Target, a putative quinol monooxygenase from Thermodesulfobacteriota: MNNNLVFTVQFDIKPEYISIFEKSLLHILNNMSAEDTFVSCYLDKNLSNETRYILYEIWNEPSVEAFIENQGSKEYRTEFNENIDNWTSSEKKVTMLAPVQEWHK

Starting binder, a nanobody numbered sequentially along its chain: EVQLVESGGGQVETGGSLRLSCQASGSIYLIQSVAWFRQRPGKEREFVATIDRLLNYKTYGSSVKGRFTISRDNAKSTVYLQMNSLKPEDTAVYYCYAKLKKGESWGQGTQVTVSS

In silico complex, binder last:
Amino acid sequence: MNNNLVFTVQFDIKPEYISIFEKSLLHILNNMSAEDTFVSCYLDKNLSNETRYILYEIWNEPSVEAFIENQGSKEYRTEFNENIDNWTSSEKKVTMLAPVQEWHK
Amino acid sequence: EVQLVESGGGQVETGGSLRLSCQASGSIYLIQSVAWFRQRPGKEREFVATIDRLLNYKTYGSSVKGRFTISRDNAKSTVYLQMNSLKPEDTAVYYCYAKLKKGESWGQGTQVTVSS
């Protein structure tokens, strides 16, 4: 069992902003994948509601507080942070997870 | 720049409740976290509660945990501090504080007085 920080983020996006949201989010995700503490991230759309996006993120950070301090001020998050409240139809939902078990081929 | 304006202070009896509001204006997208601090008579300013923008993670000072709740309403650009089960020891000037991408901003403060 690893001690990685694991969480999900759910976004509900207004239909007219989907294209610019995806572009801005991918800018973040591409840059964050190079961070020393980055482990993995999955970005998916809900098949039954294509305006709903879900991120599953795994980071080698010792705590939520450490993640916020180390990653929250990164310059590549600026455009997204400036605009995200205008693009969403509802407040994002963040769920913190505790690893229980994992399997890999 | 970011401006912060507190409201909701006042006088209440022991055991009562108040809700403080901190409305942000200006370049509010620069805000990384919002916190409440308080300064009790004759004491140094002390941490009360914080909420961050990235994960909506909330933390509280030990003396208020379980009684106070911080929350955010993005549509109104407002952060709230719900204060329940108030005690005379909670009497203080309450300050809103924003940590920005570059720098910080403080409100002017709002007086909370809890009478016996």

The site lay across the target's helices and neighbouring strands. The binder's CDR2 covered a hydrophobic patch formed by target Phe7, Val64, Phe67, Ile68 and Val94, while CDR1, CDR3 and the framework met an acidic rim that included target Glu75, Glu82, Asp85 and Glu91. All structures and binding outcomes here were computed, and none was measured in an assay.

## Step 1: D52N, L54T, L55G

In CDR2, Asp52 lay against target Ile68, Leu54 against target Phe67 and Arg77, and Leu55 against target Phe7, Phe67, Ile68 and Val94. Given these edits, the model expected greatly diminished binding, and the starting design remained the parent sequence. No reliable pose emerged. Shrinking both leucines probably left the hydrophobic patch poorly covered.

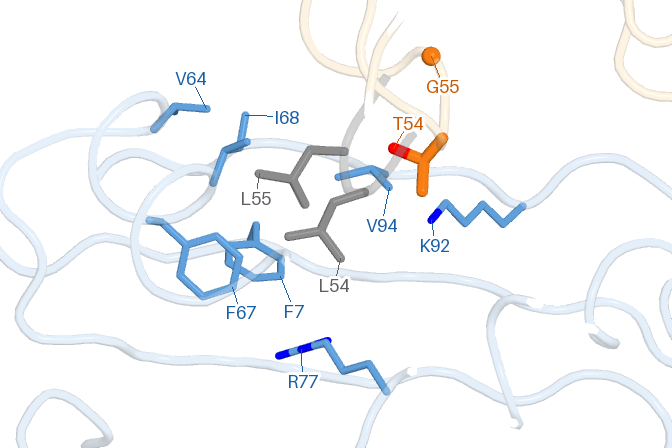
L54T and L55G laid onto the earlier pose near target Phe7, Phe67, Ile68 and Val94, with old side chains gray, new ones orange and target residues blue. The close-ups each come from a single predicted structure, whose polar contacts are dashed; a bond that most other predictions lack is treated as absent in the text.

## Step 2: Y29N, D52F, R53K

Tyr29 in CDR1 touched target Glu82, and Asp52 touched target Ile68. Arg53 formed a salt bridge with target Asp85 and hydrogen bonds to target Asn81 and Lys92. For predicted binding, the trio was beneficial, and it became the parent sequence.

Each new residue kept its predecessor's partners. Binder Leu30 reached target Glu82, binder Leu54 reached target Ile68, and binder Asn56 replaced Leu54 in hydrogen bonding to target Lys92. Phenylalanine plausibly suited an isoleucine neighbour better than a carboxylate did, though no edit was isolated.

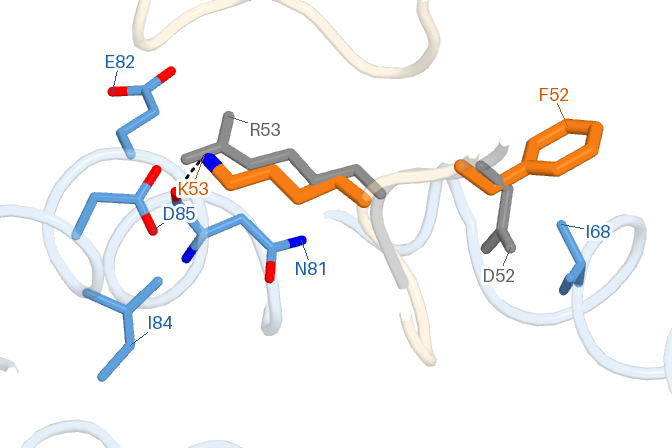
R53K and D52F with target Ile68, Asn81 and Asp85.

## Step 3: L54M

Leu54 now rested on target Phe67, Ile68 and Gln71. When L54M was applied, predicted binding went up, and the edit was carried forward. Met54 kept target Phe67 and Ile68 and exchanged Gln71 for Gly72 and Arg77. Its longer, unbranched side chain probably fitted further along the helical surface.

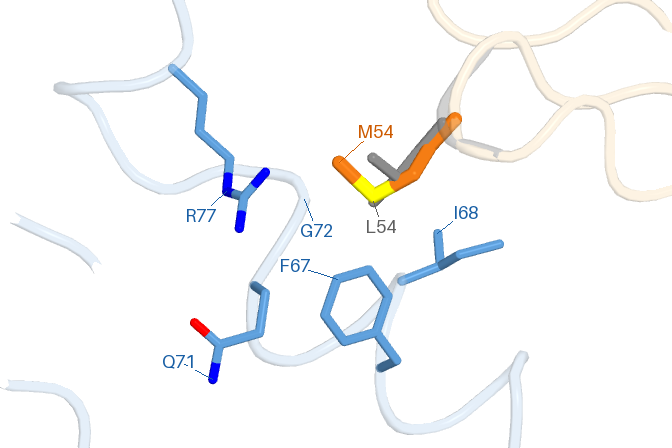
L54M with target Phe67, Ile68, Gln71, Gly72 and Arg77.

## Step 4: I28T, K58T

Neither Ile28 in CDR1 nor Lys58 in CDR2 touched the target consistently. The variant's predicted affinity came out ahead of the parent sequence, so both edits were kept. The threonines made no lasting contact either, leaving the gain unexplained by the interface.

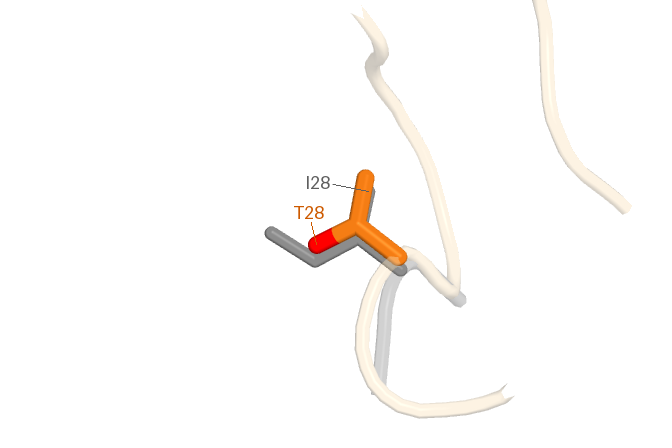
I28T, with no target residue close enough to draw.

## Step 5: F52D, K53R, N56G

Phe52 lay on target Ile68, Lys53 bonded to target Asn81, Asp85 and Lys92, and Asn56 hydrogen bonded to both backbone and side chain of target Lys92. With the parent sequence as baseline, the edits sharply lowered predicted affinity and were dropped.

Asp52 still met target Ile68, but Arg53 and Gly56 only grazed the target, and binder Asn29 and Leu30 lost target Glu82. Arginine had made the salt bridge in the starting design, so the combination may have shifted the loop.

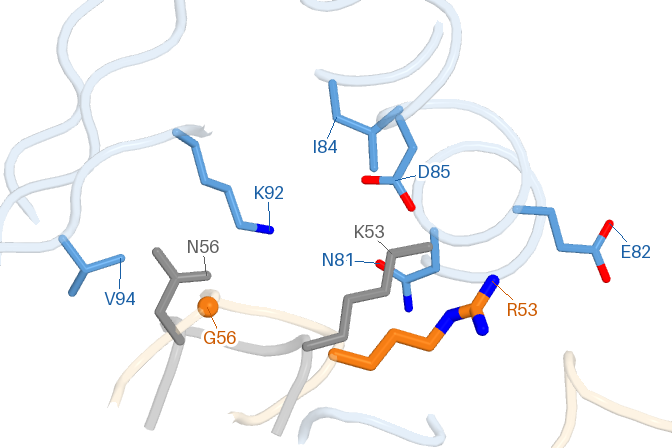
K53R and N56G with target Asn81, Asp85 and Lys92.

## Step 6: N29P, L55F, N56K

Asn29 hydrogen bonded to the backbone of target Glu82, Leu55 sat on target Phe7, Phe67 and Val94, and Asn56 held target Lys92. The variant showed much poorer predicted binding and was discarded. Its placement was uncertain. Proline cannot donate a hydrogen bond, phenylalanine may have crowded the patch, and Lys56 may have repelled target Lys92.

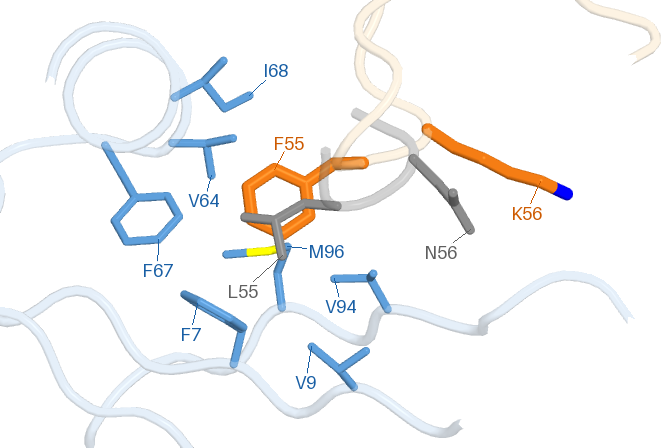
L55F and N56K with target Phe7, Phe67 and Val94.

## Step 7: N29R, K53Q

Asn29 bonded to target Glu82, and Lys53 to target Asn81, Asp85 and Lys92. Given this pair, the model expected severely diminished binding, and the parent sequence stood. Arg29 merely leaned on target Glu82, while Gln53 kept only its backbone bond to target Lys92. Losing the charge that paired with target Asp85 was a likely contributor.

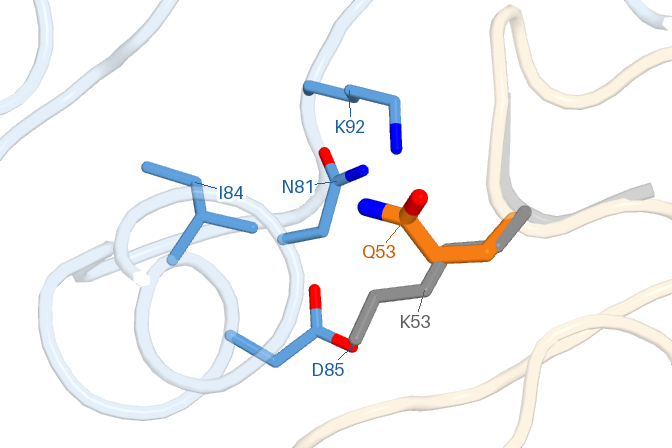
K53Q with target Asn81, Asp85 and Lys92.

## Step 8: L30I, Y57L, K101R

Leu30 touched target Glu82. Tyr57 covered target Val64, Glu65 and Ile68 and hydrogen bonded to that glutamate, while Lys101 in CDR3 bonded to target Glu75 and Thr78. For predicted binding, the set was detrimental and was not kept.

Ile30 stayed on target Glu82, and Arg101 moved its salt bridge there. Leu57 kept the same neighbours without the hydrogen bond, so the missing ring and hydroxyl may have mattered.

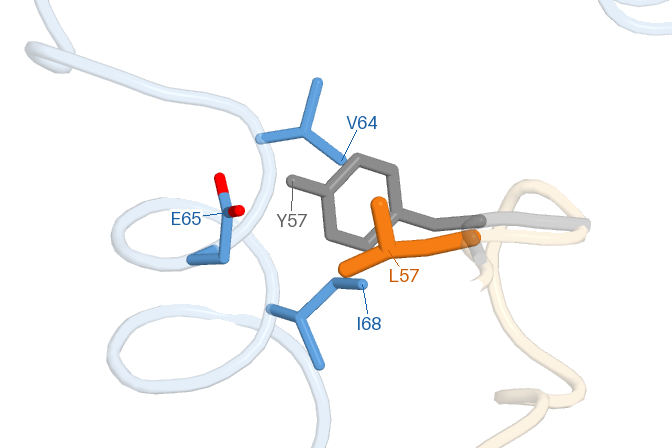
Y57L with target Val64, Glu65 and Ile68.

## Step 9: N29L, Y57K

Asn29 and Tyr57 hydrogen bonded to target Glu82 and Glu65, respectively. When both were replaced, predicted binding went down steeply, and the parent sequence stayed. Leu29 moved to target Asp85 and Asn86, and framework Arg72 lost its salt bridge with target Glu91. Lys57 formed one with target Glu65, which apparently could not offset the losses.

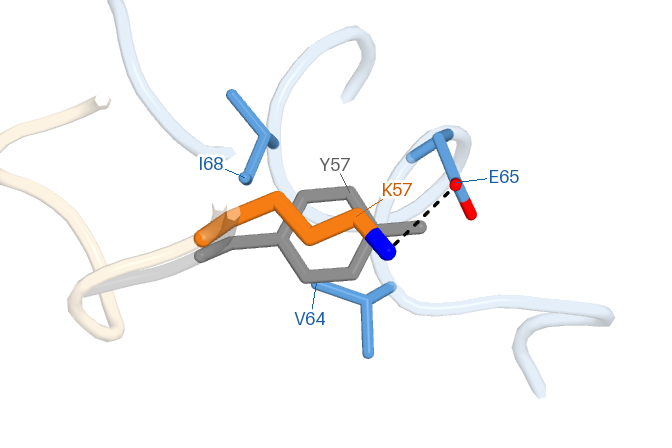
Y57K with target Val64, Glu65 and Ile68.

## Step 10: Y57I

Tyr57, spanning target Val64, Glu65 and Ile68, was edited alone. The variant's predicted affinity came out far behind, and it was set aside. The model could not place it with confidence. A short, branched side chain probably could not reproduce tyrosine's flat packing surface and polar tip.

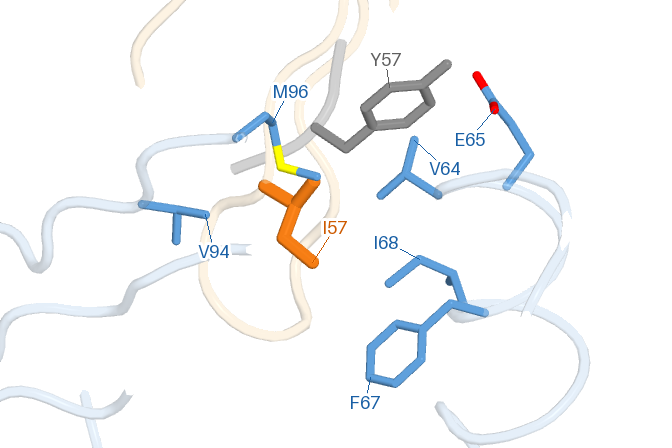
Y57I with target Val64, Glu65 and Ile68.

## Step 11: L30R

Leu30 rested against target Glu82. L30R kept predicted affinity near baseline, and the parent sequence was retained. Arg30 gained a salt bridge with target Glu82, while binder Arg72 lost the one with target Glu91. These may have cancelled, and exposed ion pairs often add little because water competes for both partners.

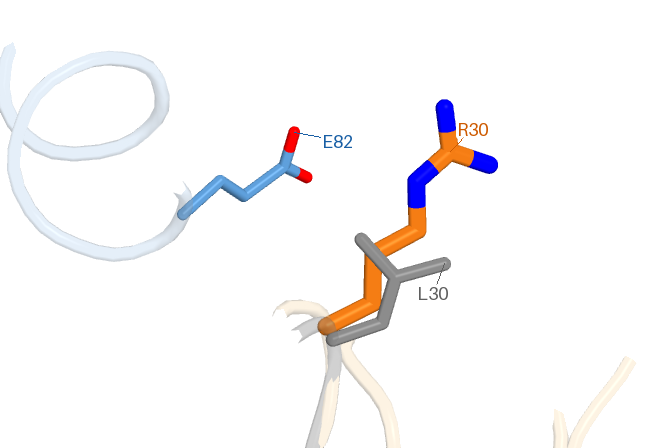
L30R with target Glu82.

## Step 12: L30S, L55R, N56V

Leu30 met target Glu82, Leu55 occupied the hydrophobic patch, and Asn56 bonded to target Lys92. The variant showed far poorer predicted binding and was rejected. No dependable pose was found. A charge among target Phe7, Phe67 and Val94 was probably costly, and valine lacked asparagine's hydrogen-bonding amide.

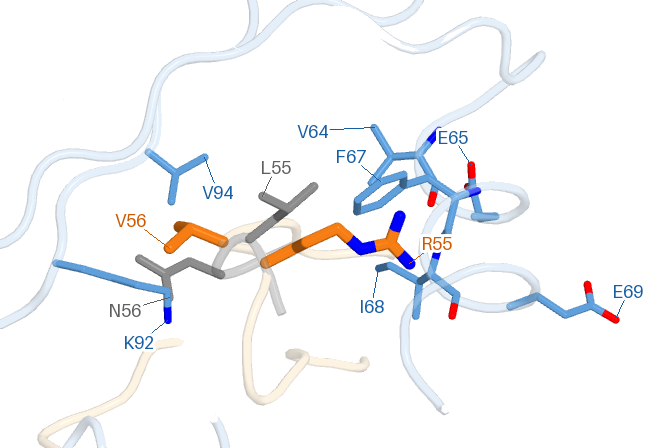
L55R and N56V laid onto the earlier pose near target Phe67, Lys92 and Val94.

## Step 13: K101G

Lys101 made a salt bridge with target Glu75 and a hydrogen bond to target Thr78. Given K101G, the model expected essentially unaltered binding, and the parent sequence stood. Gly101 had no persistent contact, suggesting that these peripheral bonds had contributed little.

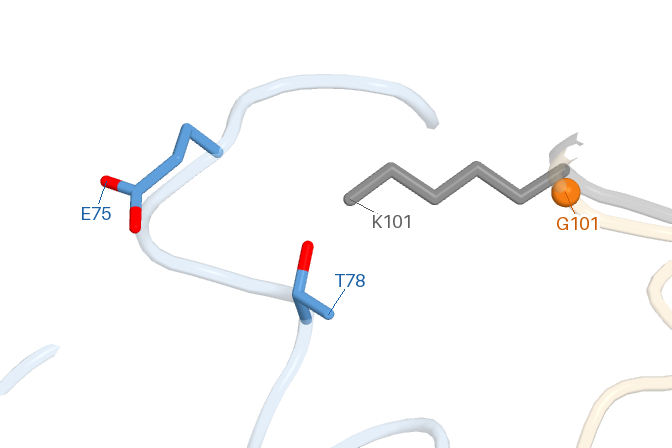
K101G with target Glu75 and Thr78.

## Step 14: N29Y, F52D

These edits restored starting residues where Asn29 bonded to target Glu82 and Phe52 touched target Ile68. For predicted binding, they were strongly detrimental and were dropped.

Tyr29 and Asp52 touched the same partners, but binder Leu30 lost target Glu82, binder Lys53 lost target Asn81, and binder Met54 lost target Ile68. One or both of Asn29 and Phe52 probably helped seat their neighbours.

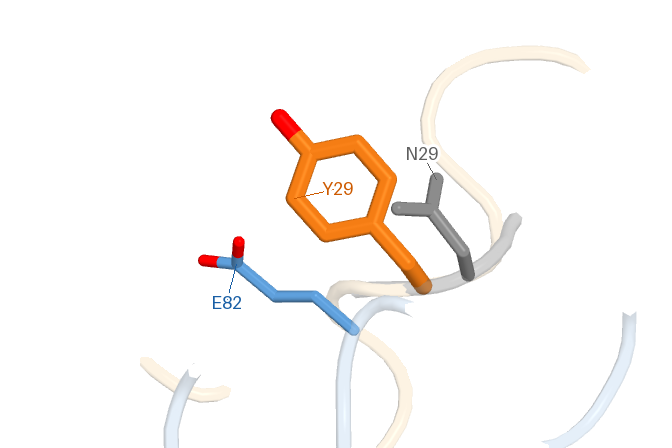
N29Y with target Glu82.

## Step 15: L30F, N56W, K101R

Leu30 touched target Glu82, Asn56 held target Lys92, and Lys101 bonded to target Glu75 and Thr78. When these edits were applied, predicted binding stayed about flat, and the parent sequence was kept.

Phe30 stayed on target Glu82, and Arg101 formed a salt bridge with it. Trp56 still lay against target Lys92 and bonded to its backbone, which may explain why so large a residue was tolerated.

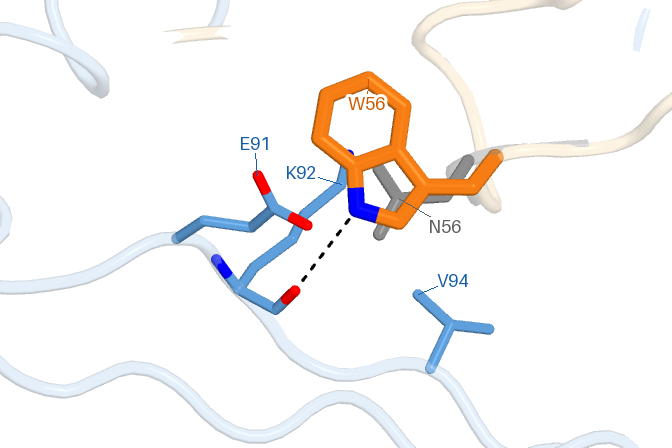
N56W with target Glu91, Lys92 and Val94.

## Step 16: F52D, Y57L

Phe52 and Tyr57 both contacted target Ile68, with the tyrosine also reaching target Val64 and Glu65. The variant's predicted affinity came out far behind, so neither edit was kept. No convincing pose remained. Removing both rings probably stripped too much packing from this helix.

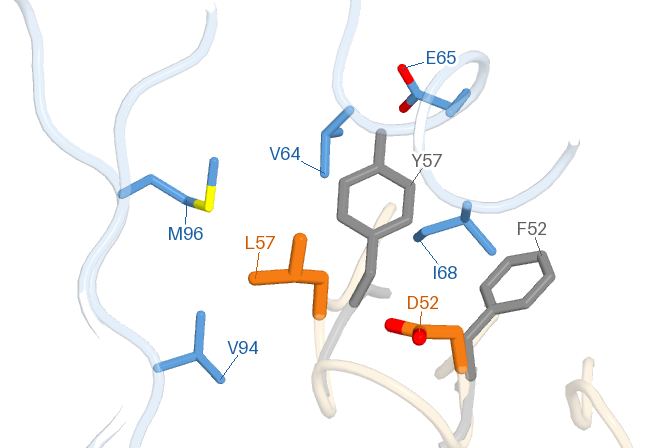
Y57L and F52D with target Val64, Glu65 and Ile68.

## What the target wanted

The best design came from step 4 and carried I28T, Y29N, D52F, R53K, L54M and K58T: EVQLVESGGGQVETGGSLRLSCQASGSTNLIQSVAWFRQRPGKEREFVATIFKMLNYTTYGSSVKGRFTISRDNAKSTVYLQMNSLKPEDTAVYYCYAKLKKGESWGQGTQVTVSS

Its predicted binding was far better than the starting design's, with moderate confidence in the modelled interface.

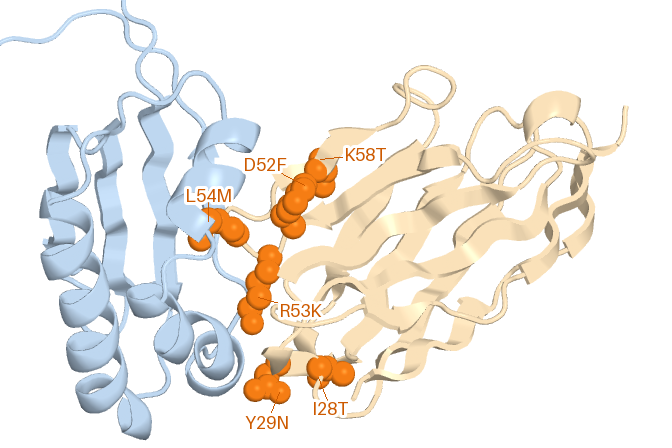
The final complex, target pale blue and binder pale orange, with side chains that differ from the start as orange spheres.

The predictions favored a hydrophobic CDR2: Phe52 on target Ile68, Met54 along target Phe67 to Arg77, Leu55 on target Phe7, Phe67 and Val94, and Tyr57 across target Val64, Glu65 and Ile68. Single edits supported methionine over leucine at 54 and tyrosine over isoleucine at 57, while the other preferences rested on combined edits.

Around that core, they favored a positive residue at binder position 53 facing target Asp85, a small hydrogen-bonding residue at 29 by target Glu82, and a side chain at 56 able to bond to the backbone of target Lys92. Binder positions 30 and 101 were permissive, and new salt bridges on the acidic rim brought no evident gain. The predictions argued against restoring aspartate at 52, putting a tiny, bulky or charged residue at 55, or giving up the tyrosine at 57.